# Fitting a nanobody to the helical face of an AMED_5909 family protein

A tyrosine stands out from a helix in the middle of this binding site, offering a broad ring to lean on and a hydroxyl for hydrogen bonding. It belongs to our target, an AMED_5909 family protein from Amycolatopsis, and our binder is a nanobody (VHH). Every structure and every change in binding described here comes from computation, not from measurement.

Target sequence: MNTKTEPQTLRAAHDTASGRRPAPDANLSAWLAFHQSNARMYRTVADVDRGHHHEALYWVGYETRKAGEVSARIEAEKAKHN

Starting nanobody: EVQLLESGGGLVQPGGSLRLSCAASGFTFSSSYMYWVRQAPGKGPEWVSTISGSGGSTYYADSVKGRFTISRDNSKNTLYLQMNSLRAEDTAVYYCAKLEEKNNGEYKEYRGQGTLVTVSS

In silico complex, binder last:
Amino acid sequence: MNTKTEPQTLRAAHDTASGRRPAPDANLSAWLAFHQSNARMYRTVADVDRGHHHEALYWVGYETRKAGEVSARIEAEKAKHN
Amino acid sequence: EVQLLESGGGLVQPGGSLRLSCAASGFTFSSSYMYWVRQAPGKGPEWVSTISGSGGSTYYADSVKGRFTISRDNSKNTLYLQMNSLRAEDTAVYYCAKLEEKNNGEYKEYRGQGTLVTVSS
Repeated sequence: MNTKTEPQTLRAAHDTASGRRPAPDANLSAWLAFHQSNARMYRTVADVDRGHHHEALYWVGYETRKAGEVSARIEAEKAKHN
Repeated sequence: EVQLLESGGGLVQPGGSLRLSCAASGFTFSSSYMYWVRQAPGKGPEWVSTISGSGGSTYYADSVKGRFTISRDNSKNTLYLQMNSLRAEDTAVYYCAKLEEKNNGEYKEYRGQGTLVTVSS
């Protein structure tokens, strides 16, 4: 894989996240995958863009929290069918 | 459990100063990296500053470097942000945050309810 398939800077990671953001009405599974993949991406960026290490780690935490919020909504939808 | 409570926000004129505080409980404060983040109305969050557990290492966003100072008092479990030379673009809700490192390098963010800083002439 070359550098264009994985962001090597925090700026590139932000651009990638923005460009793959689901439509507002996308299903919850799409939103969950989005936030989970962003968290993994920012975790990698924290290691390779050393000048932005702590800033990138903040974004890992942020995306993890957003993924947790979506997971909670998915569980709430399941409870409606029980 | 982890609790973070921000205070000290308010209305100030451009060029003014404010000092924010964050009371922490429910974790070993002195060993935790602490963060200030802000979110302007209708916008996404913005990382502002980070401080190591001891306070020996500090990091700032370029937009605030030279104007803001992060500090901590581990005997009071309190995090601070001294904001000088405030500008209209500093208007935001300010949150203090900590990250909990999970296994495999994942992190979970905890943050407080925030404190509003309004910079207006």

Numbering runs sequentially along each chain and follows no antibody scheme. The target's tyrosine is Y58, and the binder surrounds it with Y35, V37, W47 and E109. To one side, binder Y33, T50 and Y59 gather around target H54. The binder's third loop, CDR3, reaches target R43 and runs along the helix from L57 to R65.

We compare each variant with the reference, the best design so far, beginning with the starting nanobody.

## 1. Y107A and E109Y

What happens when CDR3 loses a ring through Y107A and gains another through E109Y? The pair is computed to be unfavorable. In the reference, binder Y107 lies against target R43, L57 and V60, while binder E109 hydrogen-bonds to target Y58 and forms a salt bridge with R65. The variant cannot be placed reliably on the target, so we cannot tell which loss matters more.

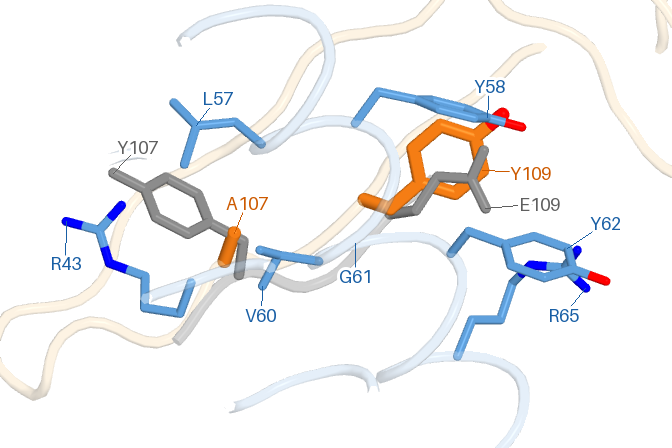
E109Y and Y107A, with old side chains in gray and new ones in orange, beside target R43, L57, Y58, V60 and R65 in blue. Each close-up shows one of several predicted models, with close polar atoms joined by dashes; the text follows the consensus of the predictions, so the two can differ.

## 2. Y59A

How does trimming CDR2 with Y59A affect binding? The edit is computed to be favorable, and it enters the reference. Binder Y59 rests against target H54, whereas alanine makes no lasting contact, and binder T50 also loosens from H54. In exchange, binder Y33 gains a hydrogen bond to H54, Y35 gains one to its backbone, and W47 meets target W59. Removing the ring may let its neighbors settle into better positions.

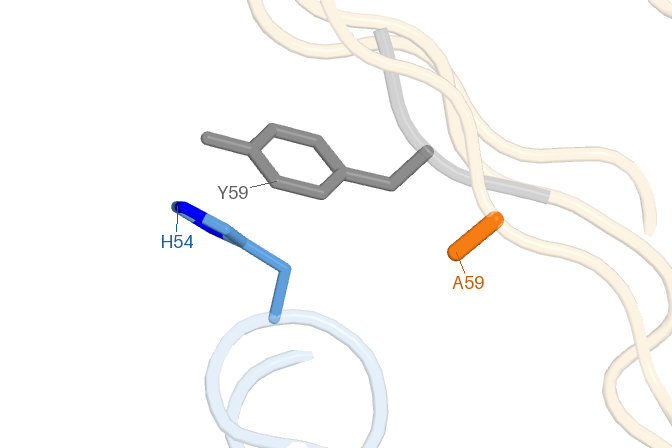
Y59A beside target H54.

## 3. L99Q

What about a polar side chain in CDR3, with L99Q? This is computed to be strongly unfavorable. Binder L99 nestles against target L57 and Y58, and with glutamine no dependable arrangement of the complex emerges. A likely reason is that an amide gives up water on burial and finds poor compensation on this largely nonpolar patch.

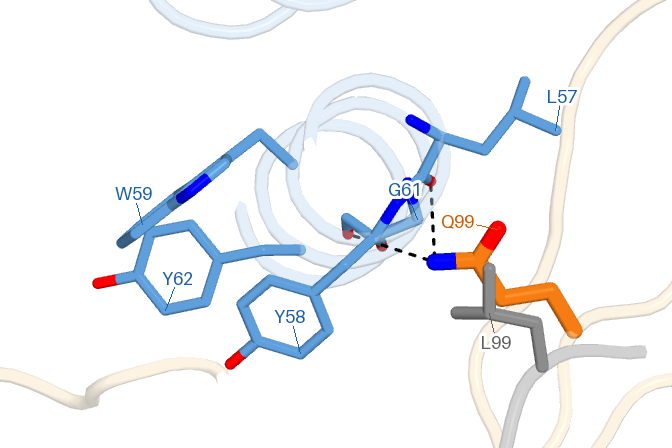
L99Q near target L57, Y58, W59, G61 and Y62.

## 4. L99W

And if the same position stays hydrophobic but grows, with L99W? Again the computed effect is strongly unfavorable. The leucine's fit against target L57 and Y58 gives way to an uncertain placement of the binder. Hydrophobic character alone seems insufficient, and the indole is probably too bulky for the space.

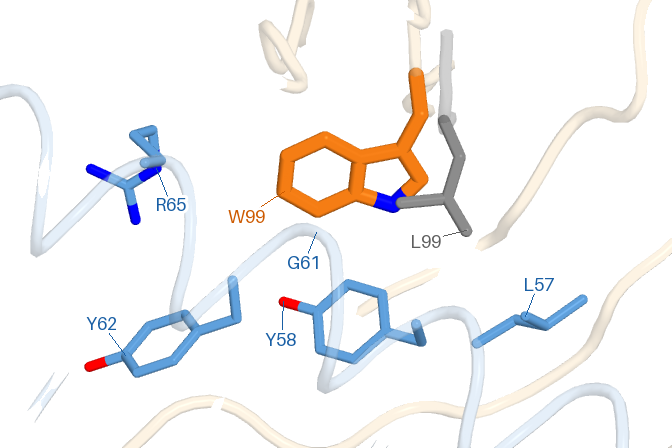
L99W near target L57, Y58, G61, Y62 and R65.

## 5. Y33T and L99T

How do smaller side chains fare, with Y33T in CDR1 and L99T in CDR3? Together they are computed to be very unfavorable. The edits remove the tyrosine that hydrogen-bonds to target H54 and the leucine that covers target L57 and Y58. Threonine may be too short for either job, but there is no trustworthy model of this complex to check.

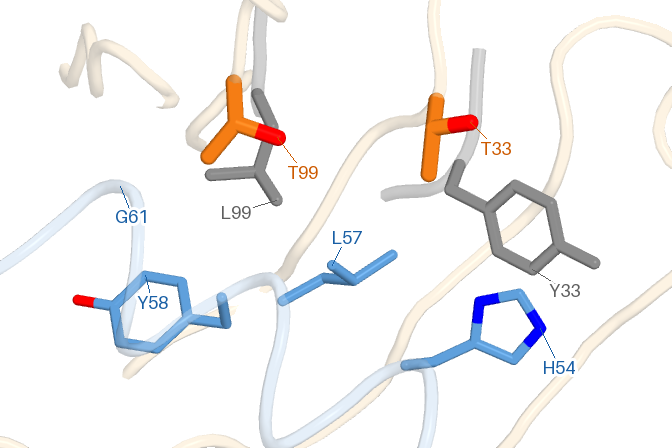
L99T and Y33T with target H54, L57, Y58 and G61.

## 6. T50H and L99I

What would you expect from T50H in CDR2 combined with L99I in CDR3? This variant is computed to be strongly favorable, and both edits join Y59A in the reference. Binder T50 only grazes target H54, but histidine reaches both H54 and E55. Binder I99 keeps target Y58 while letting go of L57, and a backbone hydrogen bond from binder G105 to target R43 disappears. The histidine's added reach is the tempting explanation, although the two edits are not tested separately.

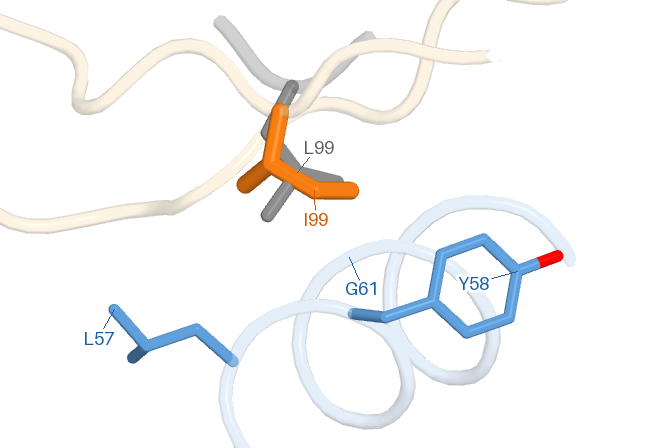
L99I beside target L57, Y58 and G61.

## 7. I99T

Does I99T, which preserves the branching near the backbone, change anything? It is computed to be unfavorable. Both side chains touch target Y58, and binder G105 even recovers its hydrogen bond to target R43, so the contacts alone do not explain the decline. Plausibly, the smaller and more polar threonine covers the aromatic ring less well.

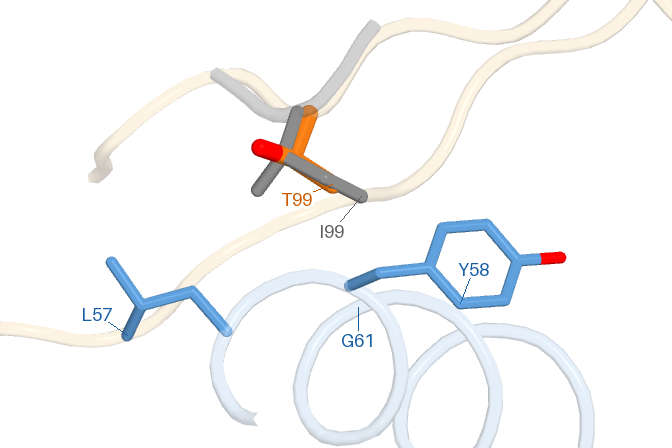
I99T beside target L57, Y58 and G61.

## 8. K108A

What does removing a positive charge from CDR3 with K108A do? The edit is computed to be essentially neutral, and the reference keeps its lysine. Neither side chain holds a persistent contact with the target. Next door, binder Y107 picks up a hydrogen bond to target R43, with no evident benefit.

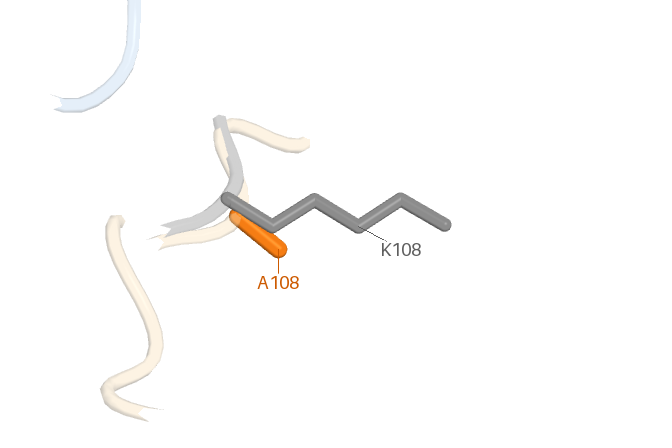
K108A, with no target residue near enough to be drawn.

## 9. Y33F and Y107W

Can other aromatics stand in for tyrosine, as in Y33F with Y107W? The combination is computed to be unfavorable. Binder F33 still leans on target H54 but cannot make the hydrogen bond. Binder W107 retains target R43, L57 and V60 and adds a backbone hydrogen bond to T64, while binder I99 reaches L57. The missing hydroxyl at 33 may outweigh these gains, though the bulk of tryptophan could also contribute.

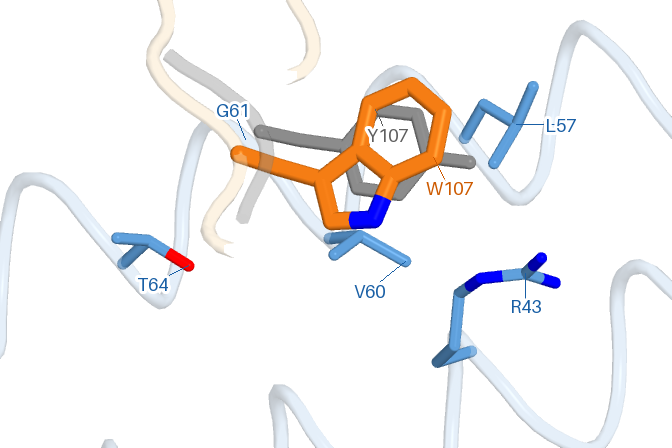
Y107W among target R43, L57, V60, G61 and T64.

## 10. I99T and E109A

Suppose I99T returns alongside E109A, also in CDR3: what follows? The computed change is unfavorable. In the reference, binder E109 lies along target Y58, G61 and Y62, hydrogen-bonding to Y58 and pairing with the charge of R65. The variant docks differently, with T99 meeting target W31 and the backbone of P24, and A109 touching target D25. Since I99T alone stays at Y58, the glutamate probably helps hold the binder at this site.

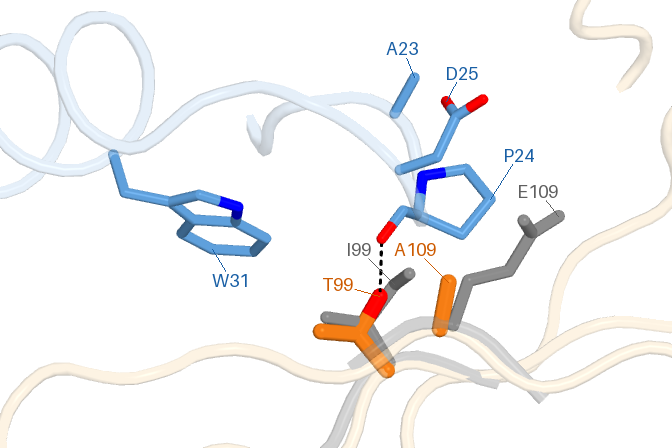
E109A and I99T, with the old binder laid onto the new pose, near target A23, P24, D25 and W31.

## 11. Y107F

How much difference does deleting a hydroxyl with Y107F make? Binding is computed to be about unchanged, so the reference stands. Phenylalanine covers target R43, L57 and V60 just as tyrosine does, which suggests that this hydroxyl contributes little.

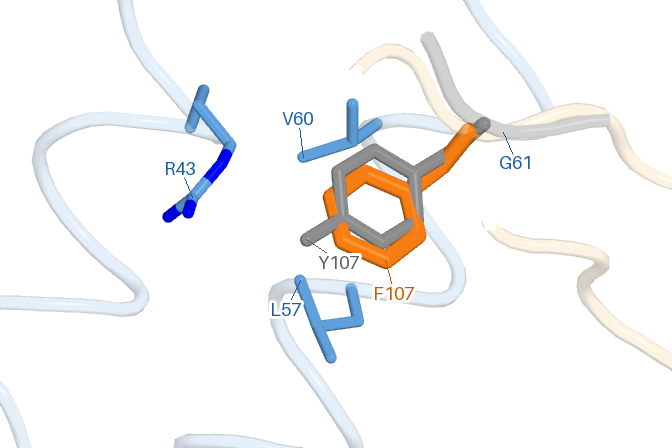
Y107F beside target R43, L57, V60 and G61.

## 12. Y35S

What if CDR1 keeps a hydroxyl but drops a ring, with Y35S? That is computed to be strongly unfavorable. Binder Y35 spans target H54 and Y58 and hydrogen-bonds to the backbone of H54, while serine maintains no contact. Binder H50 also parts from target E55, although W47 now touches Y58. The ring appears both to fill space and to carry the hydroxyl out to its partner.

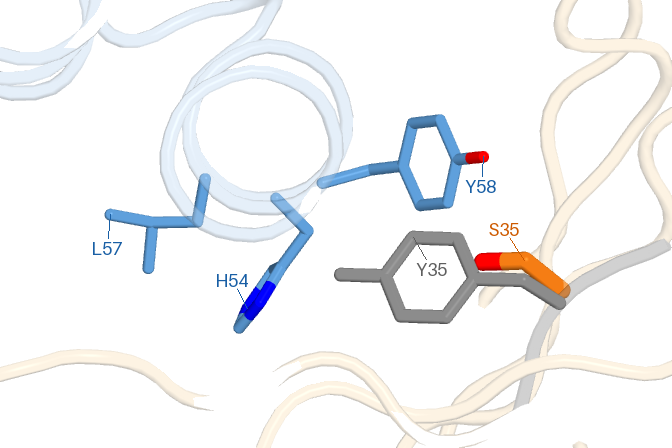
Y35S facing target H54, L57 and Y58.

## 13. H50T and Y107L

Where do H50T in CDR2 and Y107L in CDR3 take us? The pair is computed to be unfavorable. Binder L107 meets the same target residues as the tyrosine, namely R43, L57 and V60. Binder T50, however, loses target E55 and scarcely reaches H54. The contacts point toward position 50, without proving it responsible.

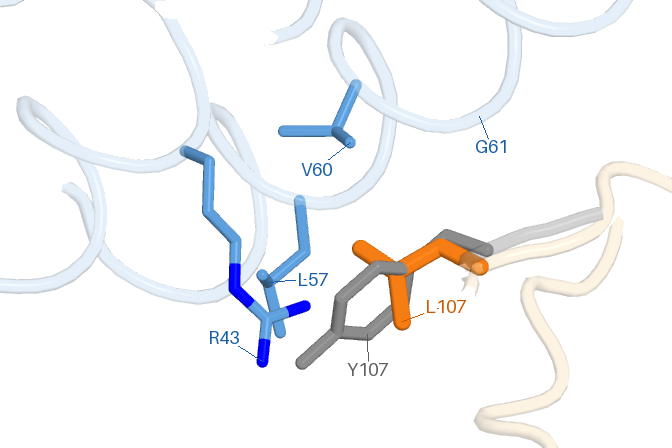
Y107L beside target R43, L57, V60 and G61.

## 14. Y33R and Y107N

How does the site receive two more polar side chains, from Y33R and Y107N? They are computed to be unfavorable by a wide margin. Binder R33 preserves both the contact and the hydrogen bond with target H54. Binder N107 keeps only target V60, giving up R43 and L57, and binder H50 slips off E55. Thinner coverage of the helix and a new charge beside H54 are both possible costs.

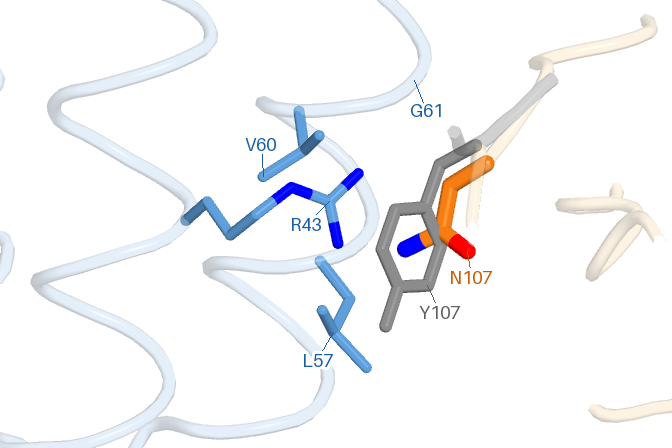
Y107N near target R43, L57, V60 and G61.

## 15. Y107K

What of a positive charge at this CDR3 position, with Y107K alone? Its computed effect is roughly neutral, and it is not carried forward. Lysine loses target R43 and V60 but stays on L57 and gains a backbone hydrogen bond to T64. Binder I99 now meets target G61, and binder E106 meets T64. A ring is apparently dispensable here, perhaps because lysine's hydrocarbon stem and small loop adjustments compensate.

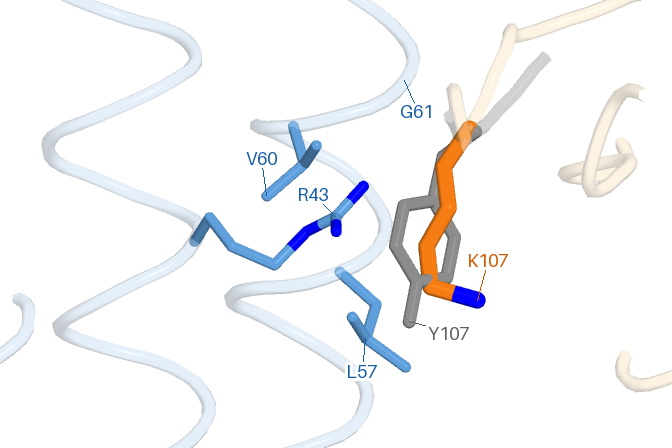
Y107K near target R43, L57, V60 and G61.

## 16. Y35I and Y107A

What happens when two tyrosines become aliphatic, through Y35I and Y107A? This variant is computed to be highly unfavorable. Binder I35 holds target Y58 but loses H54 and the hydrogen bond to its backbone, A107 touches only target V60, and H50 leaves target E55. New contacts, including a salt bridge from binder E101 to target R43, do not make up the difference. The result echoes Y35S, though the alanine may share the blame.

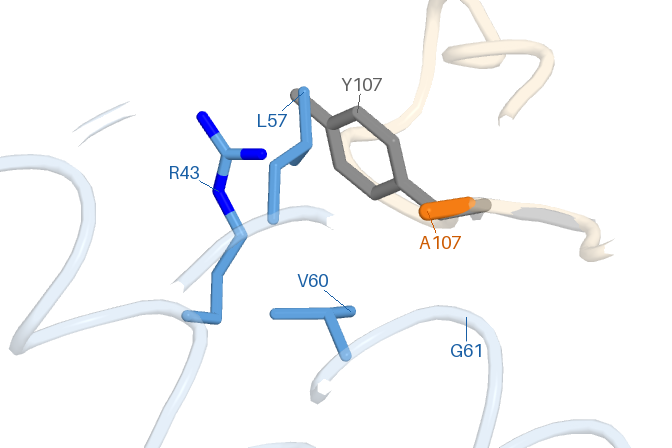
Y107A near target R43, L57, V60 and G61.

## 17. I99L and Y107L

How does CDR3 do with leucine at both positions, through I99L and Y107L? The pair is computed to be favorable and becomes part of the reference. Binder L99 covers target L57 as well as Y58. Binder L107 leaves target R43, keeps L57 and V60, and gains a backbone hydrogen bond to T64. Meanwhile, binder G105 hydrogen-bonds to target R43 through its backbone, and K108 settles against target R65. The leucines may fit well together around L57, but neither can be credited alone.

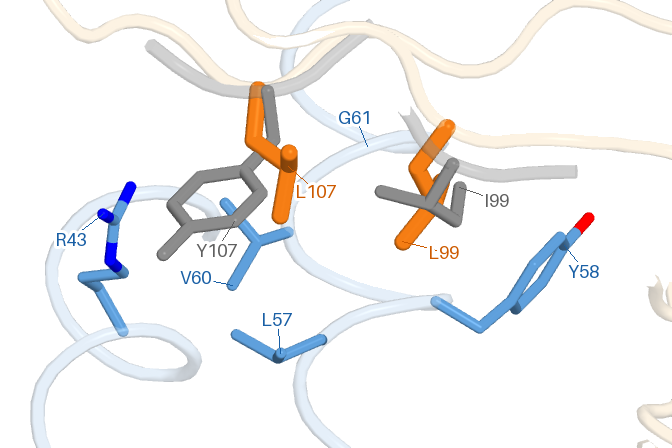
Y107L and I99L with target R43, L57, Y58, V60 and G61.

## What does this target want from a binder?

The best design overall is variant 17, which differs from the start by T50H, Y59A and Y107L, with position 99 back at leucine. Taken together, the edits are computed to be strongly favorable, and the interface is predicted with confidence.

Final nanobody: EVQLLESGGGLVQPGGSLRLSCAASGFTFSSSYMYWVRQAPGKGPEWVSHISGSGGSTAYADSVKGRFTISRDNSKNTLYLQMNSLRAEDTAVYYCAKLEEKNNGELKEYRGQGTLVTVSS

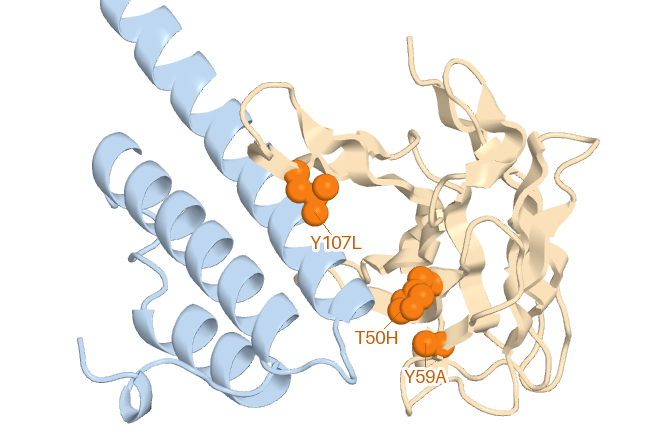
The whole final complex, with the target in pale blue, the binder in pale orange and the side chains that differ from the start as orange spheres.

The predictions favor a binder that encloses target H54 and Y58 together. Tyrosine at binder position 35 bridges them, and its replacement by serine is very costly. Tyrosine at 33 and histidine at 50 complete the surroundings of H54, although the evidence for each comes from paired edits. Alanine is preferred to tyrosine at binder position 59. Framework residues V37, P45 and W47 line the rest of this face, but their alternatives are untested.

In CDR3, the predictions favor a medium-sized aliphatic residue, leucine or isoleucine, at 99. They also support keeping glutamate at 109, where it engages target Y58 and R65. Position 107 is more tolerant: tyrosine, phenylalanine and lysine fare alike, and leucine does well alongside L99, all of them reaching target L57.

For predicted binding, the things to avoid are polar or oversized side chains at 99 and loss of the tyrosine at 35. Removing the acid at 109 or shortening 107 to alanine or asparagine also looks risky, though those edits appear only in combination with others.